# Designing an antibody against a bacterial lipocalin-like domain-containing protein

The target, a lipocalin-like domain-containing protein: MATYYPLAAGNEWQYKQKDGSTYVNKVTAANGNEYQMHNSAANTSSTMKLEGQKYIMDALEAGNFQQWLGNDLNNGDSWEIKFKANGLDCILIMTVKDTNTTKEVEGKTYNNVLFIEAENKIVMNGTIMPLNFFTQYYYADGVGLVLTTSSAGDIHALVSYKLI

The starting antibody Fv, with heavy (H:) and light (L:) chains each numbered sequentially: VH: QITLKESGPTLVKPTQTLTLTCTFSGFSLSAIERFISWIRQPPGKALEWLALILPENKKLNNPSLKSRLTVTKDTSKNQVVLTMTNMDPVDTATYYCARSGAFQPLKYWGQGTLVTVSS VL: DIQMTQSPSSLSTSVGDRVTITCRASQGIDKSLAWYQQKPGKAPKLLIYEASNLASGVASRFSGSGSGTDFTFTISSLQPEDVATYFCQQDDEAPLTFGQGTKLEIK

Modelled complex:
Amino acid sequence: MATYYPLAAGNEWQYKQKDGSTYVNKVTAANGNEYQMHNSAANTSSTMKLEGQKYIMDALEAGNFQQWLGNDLNNGDSWEIKFKANGLDCILIMTVKDTNTTKEVEGKTYNNVLFIEAENKIVMNGTIMPLNFFTQYYYADGVGLVLTTSSAGDIHALVSYKLI
Amino acid sequence: QITLKESGPTLVKPTQTLTLTCTFSGFSLSAIERFISWIRQPPGKALEWLALILPENKKLNNPSLKSRLTVTKDTSKNQVVLTMTNMDPVDTATYYCARSGAFQPLKYWGQGTLVTVSS
Amino acid sequence: DIQMTQSPSSLSTSVGDRVTITCRASQGIDKSLAWYQQKPGKAPKLLIYEASNLASGVASRFSGSGSGTDFTFTISSLQPEDVATYFCQQDDEAPLTFGQGTKLEIK
């Protein structure tokens, strides 16, 4: 069974952005199946819960725990994350695009990569409207998130990591 | 590092059109972190939210001002532009742009620019 | 529009004292409430989001509680650098709206 996000207190991942600046995502604490996550760029914390093969996280709205990721996903699997932001009802649609691709990131080749694309929508005047903003997440088995890209040209590339 | 800075005139005459530019930097992992608000604060008074600009030029204006407001985004320059027509002395305020953080509304603020509307 | 009402409008107290400020929403907003600190001539600074979550880099003497319509902001032990105006803001429903603020001073 794949492990697309290894969780243990002390695990960390360093990413480089398009402008060359870097930041760290770190597992800062573990308590049972609950893990505290910290992002040094935004200086934000969130909680990830591992329930069987599913990663349940309040990634988009504090305290709003929904499936973010899974180790047992298949091509074409899709799920919604509903949340509020800035007084708007928002919907993130996650779609598995490939369960086994290869990515070269910062000179290193990662095999067994899970590719998920997220589409952003909002509810406006009772109508669901696409924002035409897409985010691509690439998770390498045994490593974690190795690359994030967006339709706006964002690139967050893994440059180093430490797993306990 | 996420930053925002407002620029534009500090003095306008009644009936003139105000144009303010918000220049921002920093990278975003999600669409919600690209939500940019314009907010104003008259001297000694409460903050008033003016408008929100979203990815792909989607926008939402405060209904009380919607016929006077235009918000546009220049993606090539990381800029959002507020245009407000028919300025009146009651529109004298410090104008801010602000950007959402992950789960945190209005986390990143510019320093603000005072706009005085006077004959 | 959701109206936010703060109490008190001003407060003068001593260093080390516990400070409590309340905010009431005109309709239920679940936990969609933030608290900000604003010093003269400066932009607001986010302290608390989602009613009770401390923003990163914010001192632990600040806290928030509540849900629905009634919310409380607390400074457990007032420090000299906490002199500022504090206000709440809802993000449950656009347009985003703010409380009128509470001016905090030291005796």

All structures and binding changes here are computational predictions, not measurements.

## Step 1

What do the conservative substitutions H:I32V and H:L54I do? Their predicted effect is neutral. The shorter H:V32 still reaches target F83 and A85, while H:I54 keeps L131 but loses L88. These hydrophobic patches seem to tolerate small changes of shape. The starting antibody remains the working design.

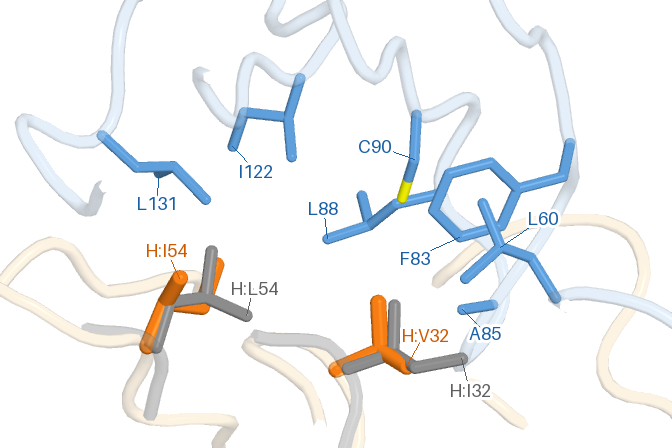
H:I32V and H:L54I near target F83, A85, L88 and L131, with old side chains gray, new ones orange and target residues blue. Throughout, dashed lines are the polar contacts of just the one model drawn; only those that persist from model to model count as bonds in the text.

## Step 2

How does the antibody fare with H:P55M and L:L96Q? The prediction hardly moves, and neither is kept. H:M55 retains target F133 but gives up L131, and the polar L:Q96 rests against N86 as leucine did. Elsewhere, hydrogen bonds form to target N86 and G87, while H:E56 loses its contacts.

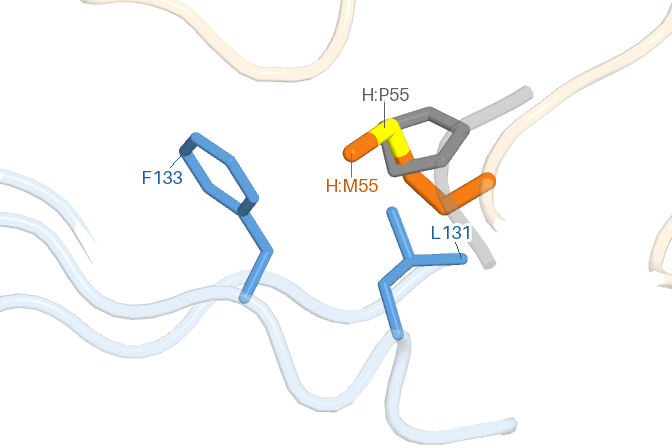
H:P55M beside target L131 and F133.

## Step 3

What if H:R34I removes a charge and H:F103Y adds a hydroxyl? The predicted effect is neutral, so the working design stands. H:I34 still touches target F133 but cannot form arginine's salt bridge with D154. H:Y103 stays along target A59 to A62, loses S46 and hydrogen-bonds to the D58 backbone. Gain and loss may cancel.

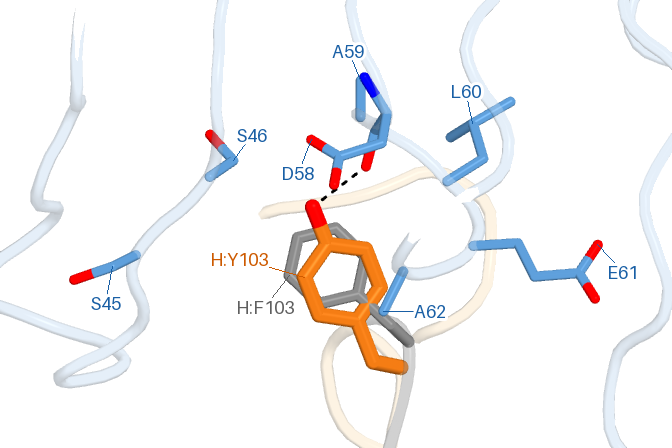
H:F103Y with target S45, S46 and D58 to A62.

## Step 4

Does it matter if H:F103Y comes with H:R34V instead? Yes, the predicted effect is strongly negative, and the pair is dropped. The complex cannot be modelled reliably, so its contacts are unknown. Isoleucine also lacked the salt bridge to target D154, which suggests that valine's smaller size matters too.

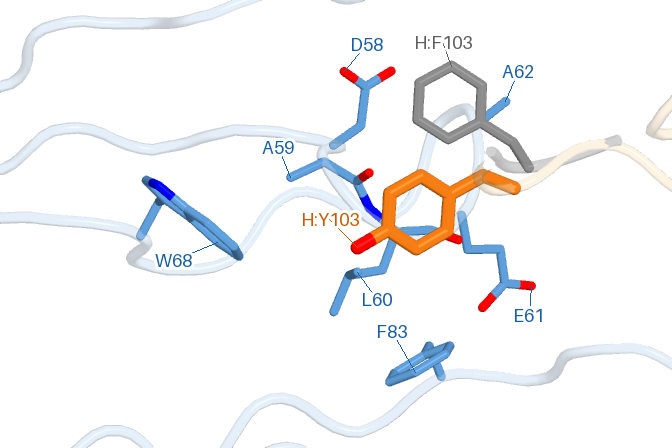
H:F103Y laid onto the earlier design's pose, near target D58 to A62, W68 and F83.

## Step 5

What comes of the polar aromatics in H:F35H and H:L52Y? A large negative predicted effect rules them out. Originally H:F35 lies against target N86 and L131, and H:L52 against L88. The variant has no dependable placement, so a dislike of added polarity or bulk here is only a guess.

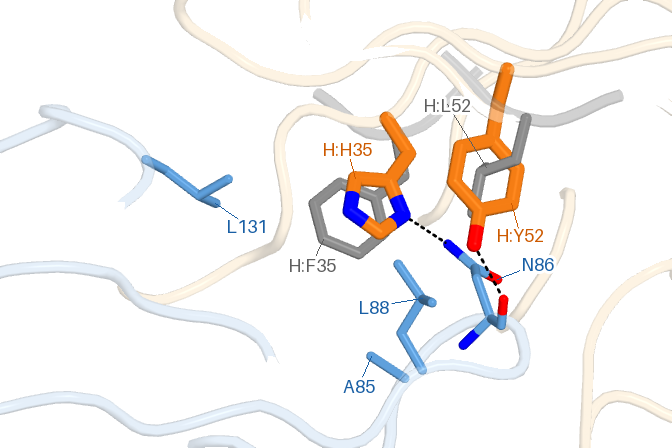
H:F35H and H:L52Y with target A85, N86, L88 and L131.

## Step 6

What about exchanging two leucines, through H:L60I and L:L96V? Predicted binding is about the same, and both leucines stay. H:I60 adds target L88 to its contact with M124, while the shorter L:V96 now only grazes N86, so one site may offset the other.

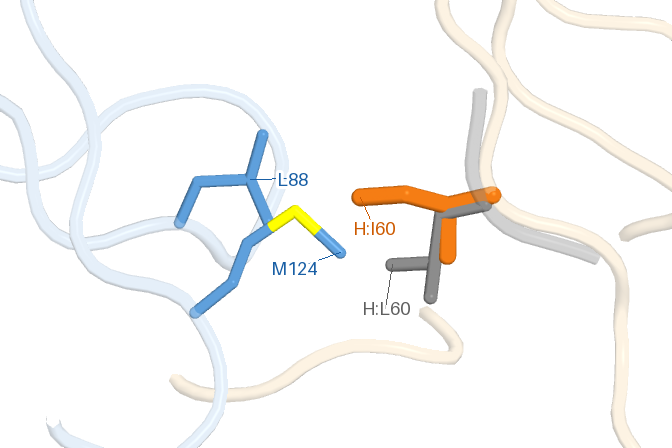
H:L60I next to target L88 and M124.

## Step 7

How are the rings of H:E56Y and L:S56H received? Their predicted effect is neutral, and they are set aside. H:Y56 keeps target N132 but loses L131. L:H56 still meets target N43 without serine's two hydrogen bonds, suggesting that those bonds are replaceable.

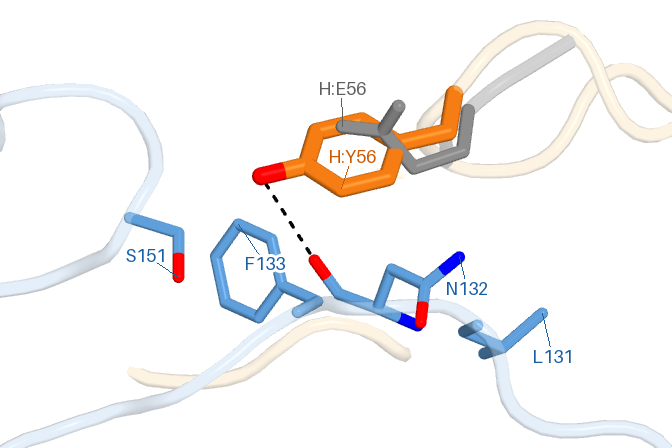
H:E56Y among target L131, N132, F133 and S151.

## Step 8

Does raising the antibody's net charge with H:E56Q and L:N53R make a difference? The prediction is level, leaving the working design unchanged. H:Q56 holds target N132 but not L131. The longer L:R53 settles against target A62, which asparagine only brushed.

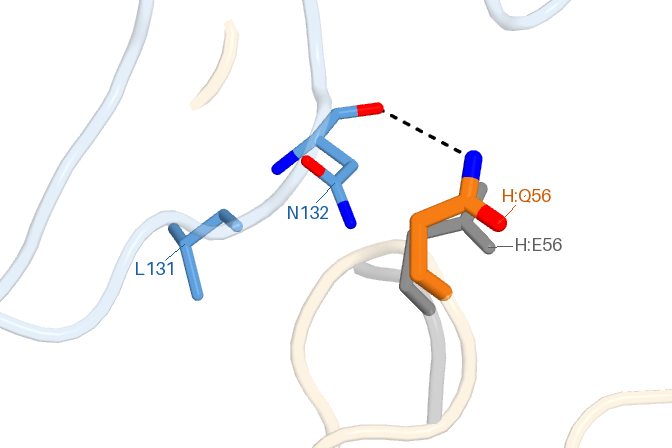
H:E56Q beside target L131 and N132.

## Step 9

What happens when H:A102K is combined with L:N53I? The predicted effect is positive, and both enter the working design. The contacts do not explain why. H:K102 skims target T44, as alanine did, and now A59, while L:I53 remains at the fringe of A62. Three heavy-chain contacts with target L131 and F133 even disappear.

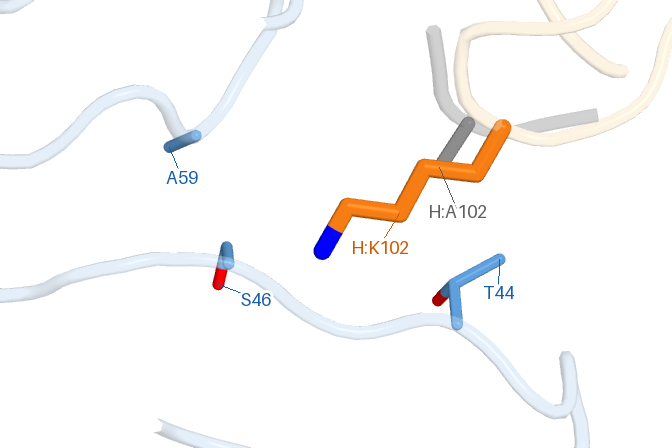
H:A102K near target T44, S46 and A59.

## Step 10

What follows from removing two opposite charges with H:R34V and H:E56Q? The pair is discarded for a strongly negative predicted effect. H:V34 loses target F133 and D154, and H:S100 loses its hydrogen bond to N86. H:Q56 keeps target N132 and adds L131. Valine is the likelier cause, since glutamine was tolerated in step 8.

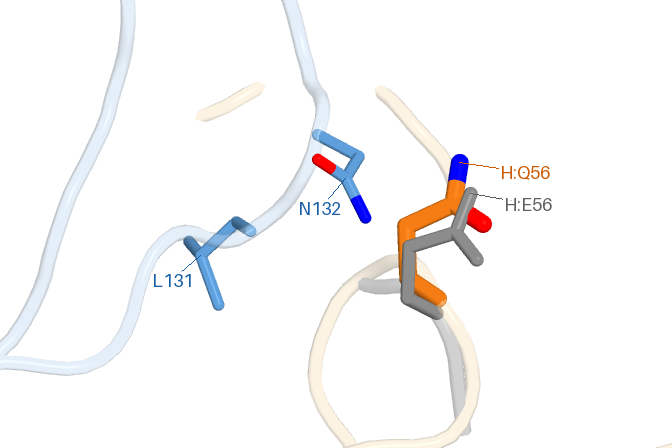
H:E56Q with target L131 and N132.

## Step 11

Do H:K107Y and L:D91T shift the balance? No, their predicted effect is neutral, and neither is adopted. Neither lysine nor tyrosine at H:107 steadily engages the target. L:T91 preserves the hydrogen bond to target G87, which joins two backbones and so need not depend on the side chain.

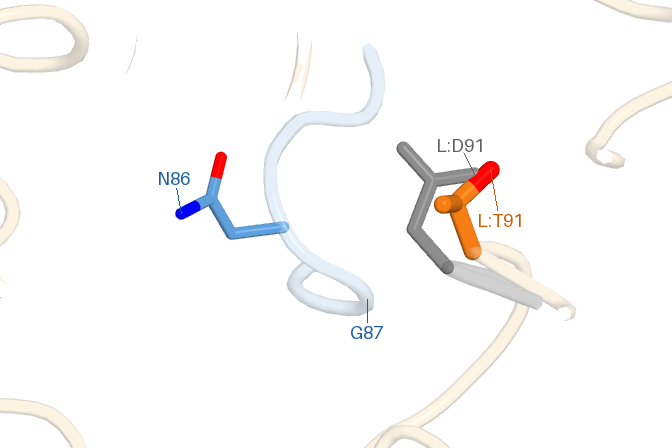
L:D91T beside target N86 and G87.

## Step 12

How does H:R34Y perform alongside L:D91R? The predicted effect is negative, so the working design stays. H:Y34 lies against target F133 and A152 but forfeits the D154 salt bridge. L:R91 keeps the backbone bond to target G87 and adds a hydrogen bond to N86. The lost charge pairing may outweigh these gains, though either substitution could be responsible.

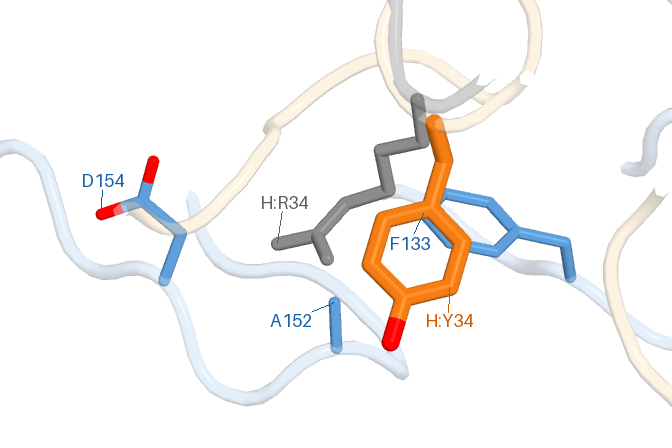
H:R34Y near target F133, A152 and D154.

## Step 13

What does H:F103Y do in the company of H:S30F? Together they have a positive predicted effect and are carried forward. Where serine only brushed target F133, H:F30 reaches the hydrophobic L60 and W68. H:Y103 stays against the target's L60 loop and hydrogen-bonds to both the backbone and side chain of D58. Nonpolar burial and the new bonds plausibly both help, although H:F103Y brought no net gain with its earlier partners.

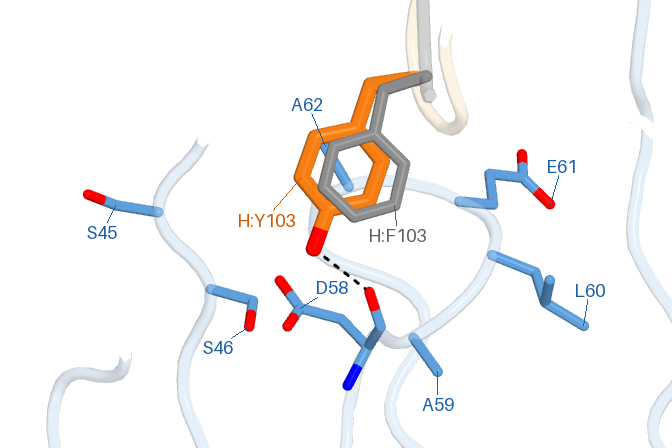
H:F103Y alongside target S45, S46 and D58 to A62.

## Step 14

What about two more aromatics, H:I32W and H:P55Y? Here the predicted effect is negative, and both are left out. H:W32 extends from target F83 to L60 and A85, with a backbone hydrogen bond to N86, and H:Y55 adds N132 to F133. However, H:F27 loses target A41 and H156, and H:S28 loses its bond to H156. The extra bulk may displace the first heavy-chain loop.

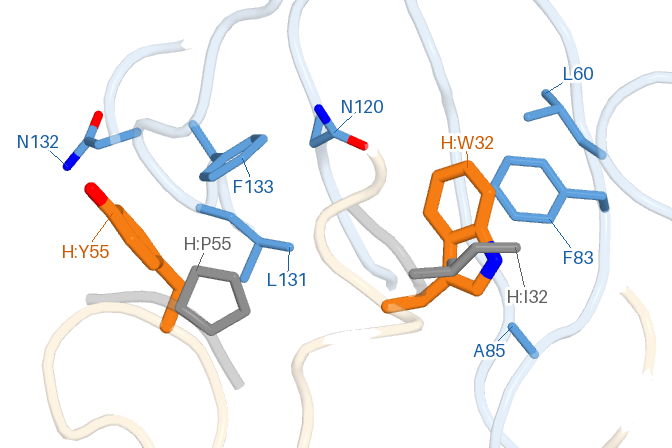
H:I32W and H:P55Y among target L60, F83, A85, N132 and F133.

## Step 15

What results from the reversion L:I53N together with L:L96F? A negative predicted effect keeps them out of the working design. L:N53 loses a faint contact with target A62, and L:F96 sits against G87 instead of N86. Backbone hydrogen bonds from L:D91 and L:A94 to target G87, and from L:D92 to K84, vanish. The ring probably pries these loops apart, though the reversion may contribute.

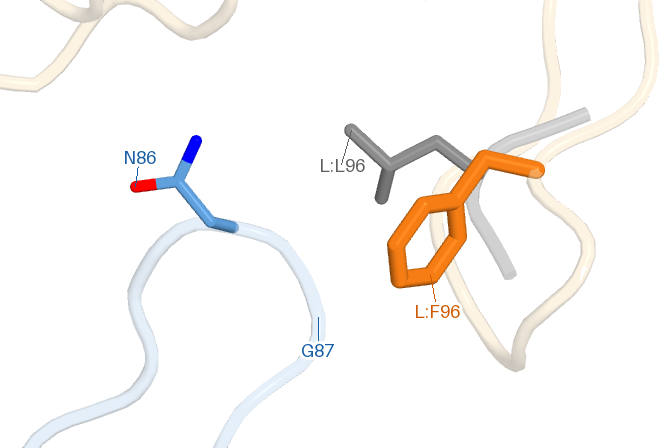
L:L96F next to target N86 and G87.

## What the target wants

The best design comes from step 13 and carries H:S30F, H:A102K, H:F103Y and L:N53I. Their combined predicted effect relative to the start is strongly positive.

Its sequence: VH: QITLKESGPTLVKPTQTLTLTCTFSGFSLFAIERFISWIRQPPGKALEWLALILPENKKLNNPSLKSRLTVTKDTSKNQVVLTMTNMDPVDTATYYCARSGKYQPLKYWGQGTLVTVSS VL: DIQMTQSPSSLSTSVGDRVTITCRASQGIDKSLAWYQQKPGKAPKLLIYEASILASGVASRFSGSGSGTDFTFTISSLQPEDVATYFCQQDDEAPLTFGQGTKLEIK

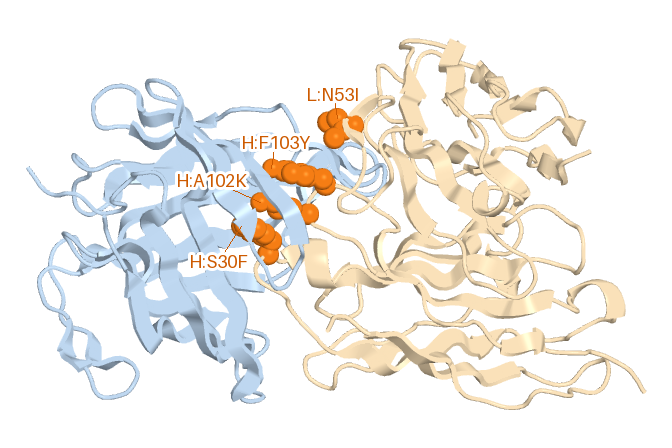
The final complex, with the target pale blue, the antibody pale orange and the substituted side chains as orange spheres.

The predictions favor an aromatic at H:30 against target L60 and W68, paired with a tyrosine at H:103 that bonds to D58. They also favor H:K102 with L:I53, for reasons the contacts leave unclear. Arginine is the safest choice at H:34, where it meets target F133 and D154. Isoleucine is tolerated there alongside H:Y103, but both valine variants fare far worse.

Around target F83 to L88 and L131, the predictions favor keeping the hydrophobic H:I32, H:F35, H:L52 and H:L54, along with a modest side chain at L:96 that leaves the light chain's backbone bonds intact. H:56, H:60 and L:56 are more forgiving. The pairs that place new rings at H:32 and H:55, or at H:35 and H:52, are best avoided, as is phenylalanine at L:96. Added bulk appears useful only where the surrounding loops can accommodate it.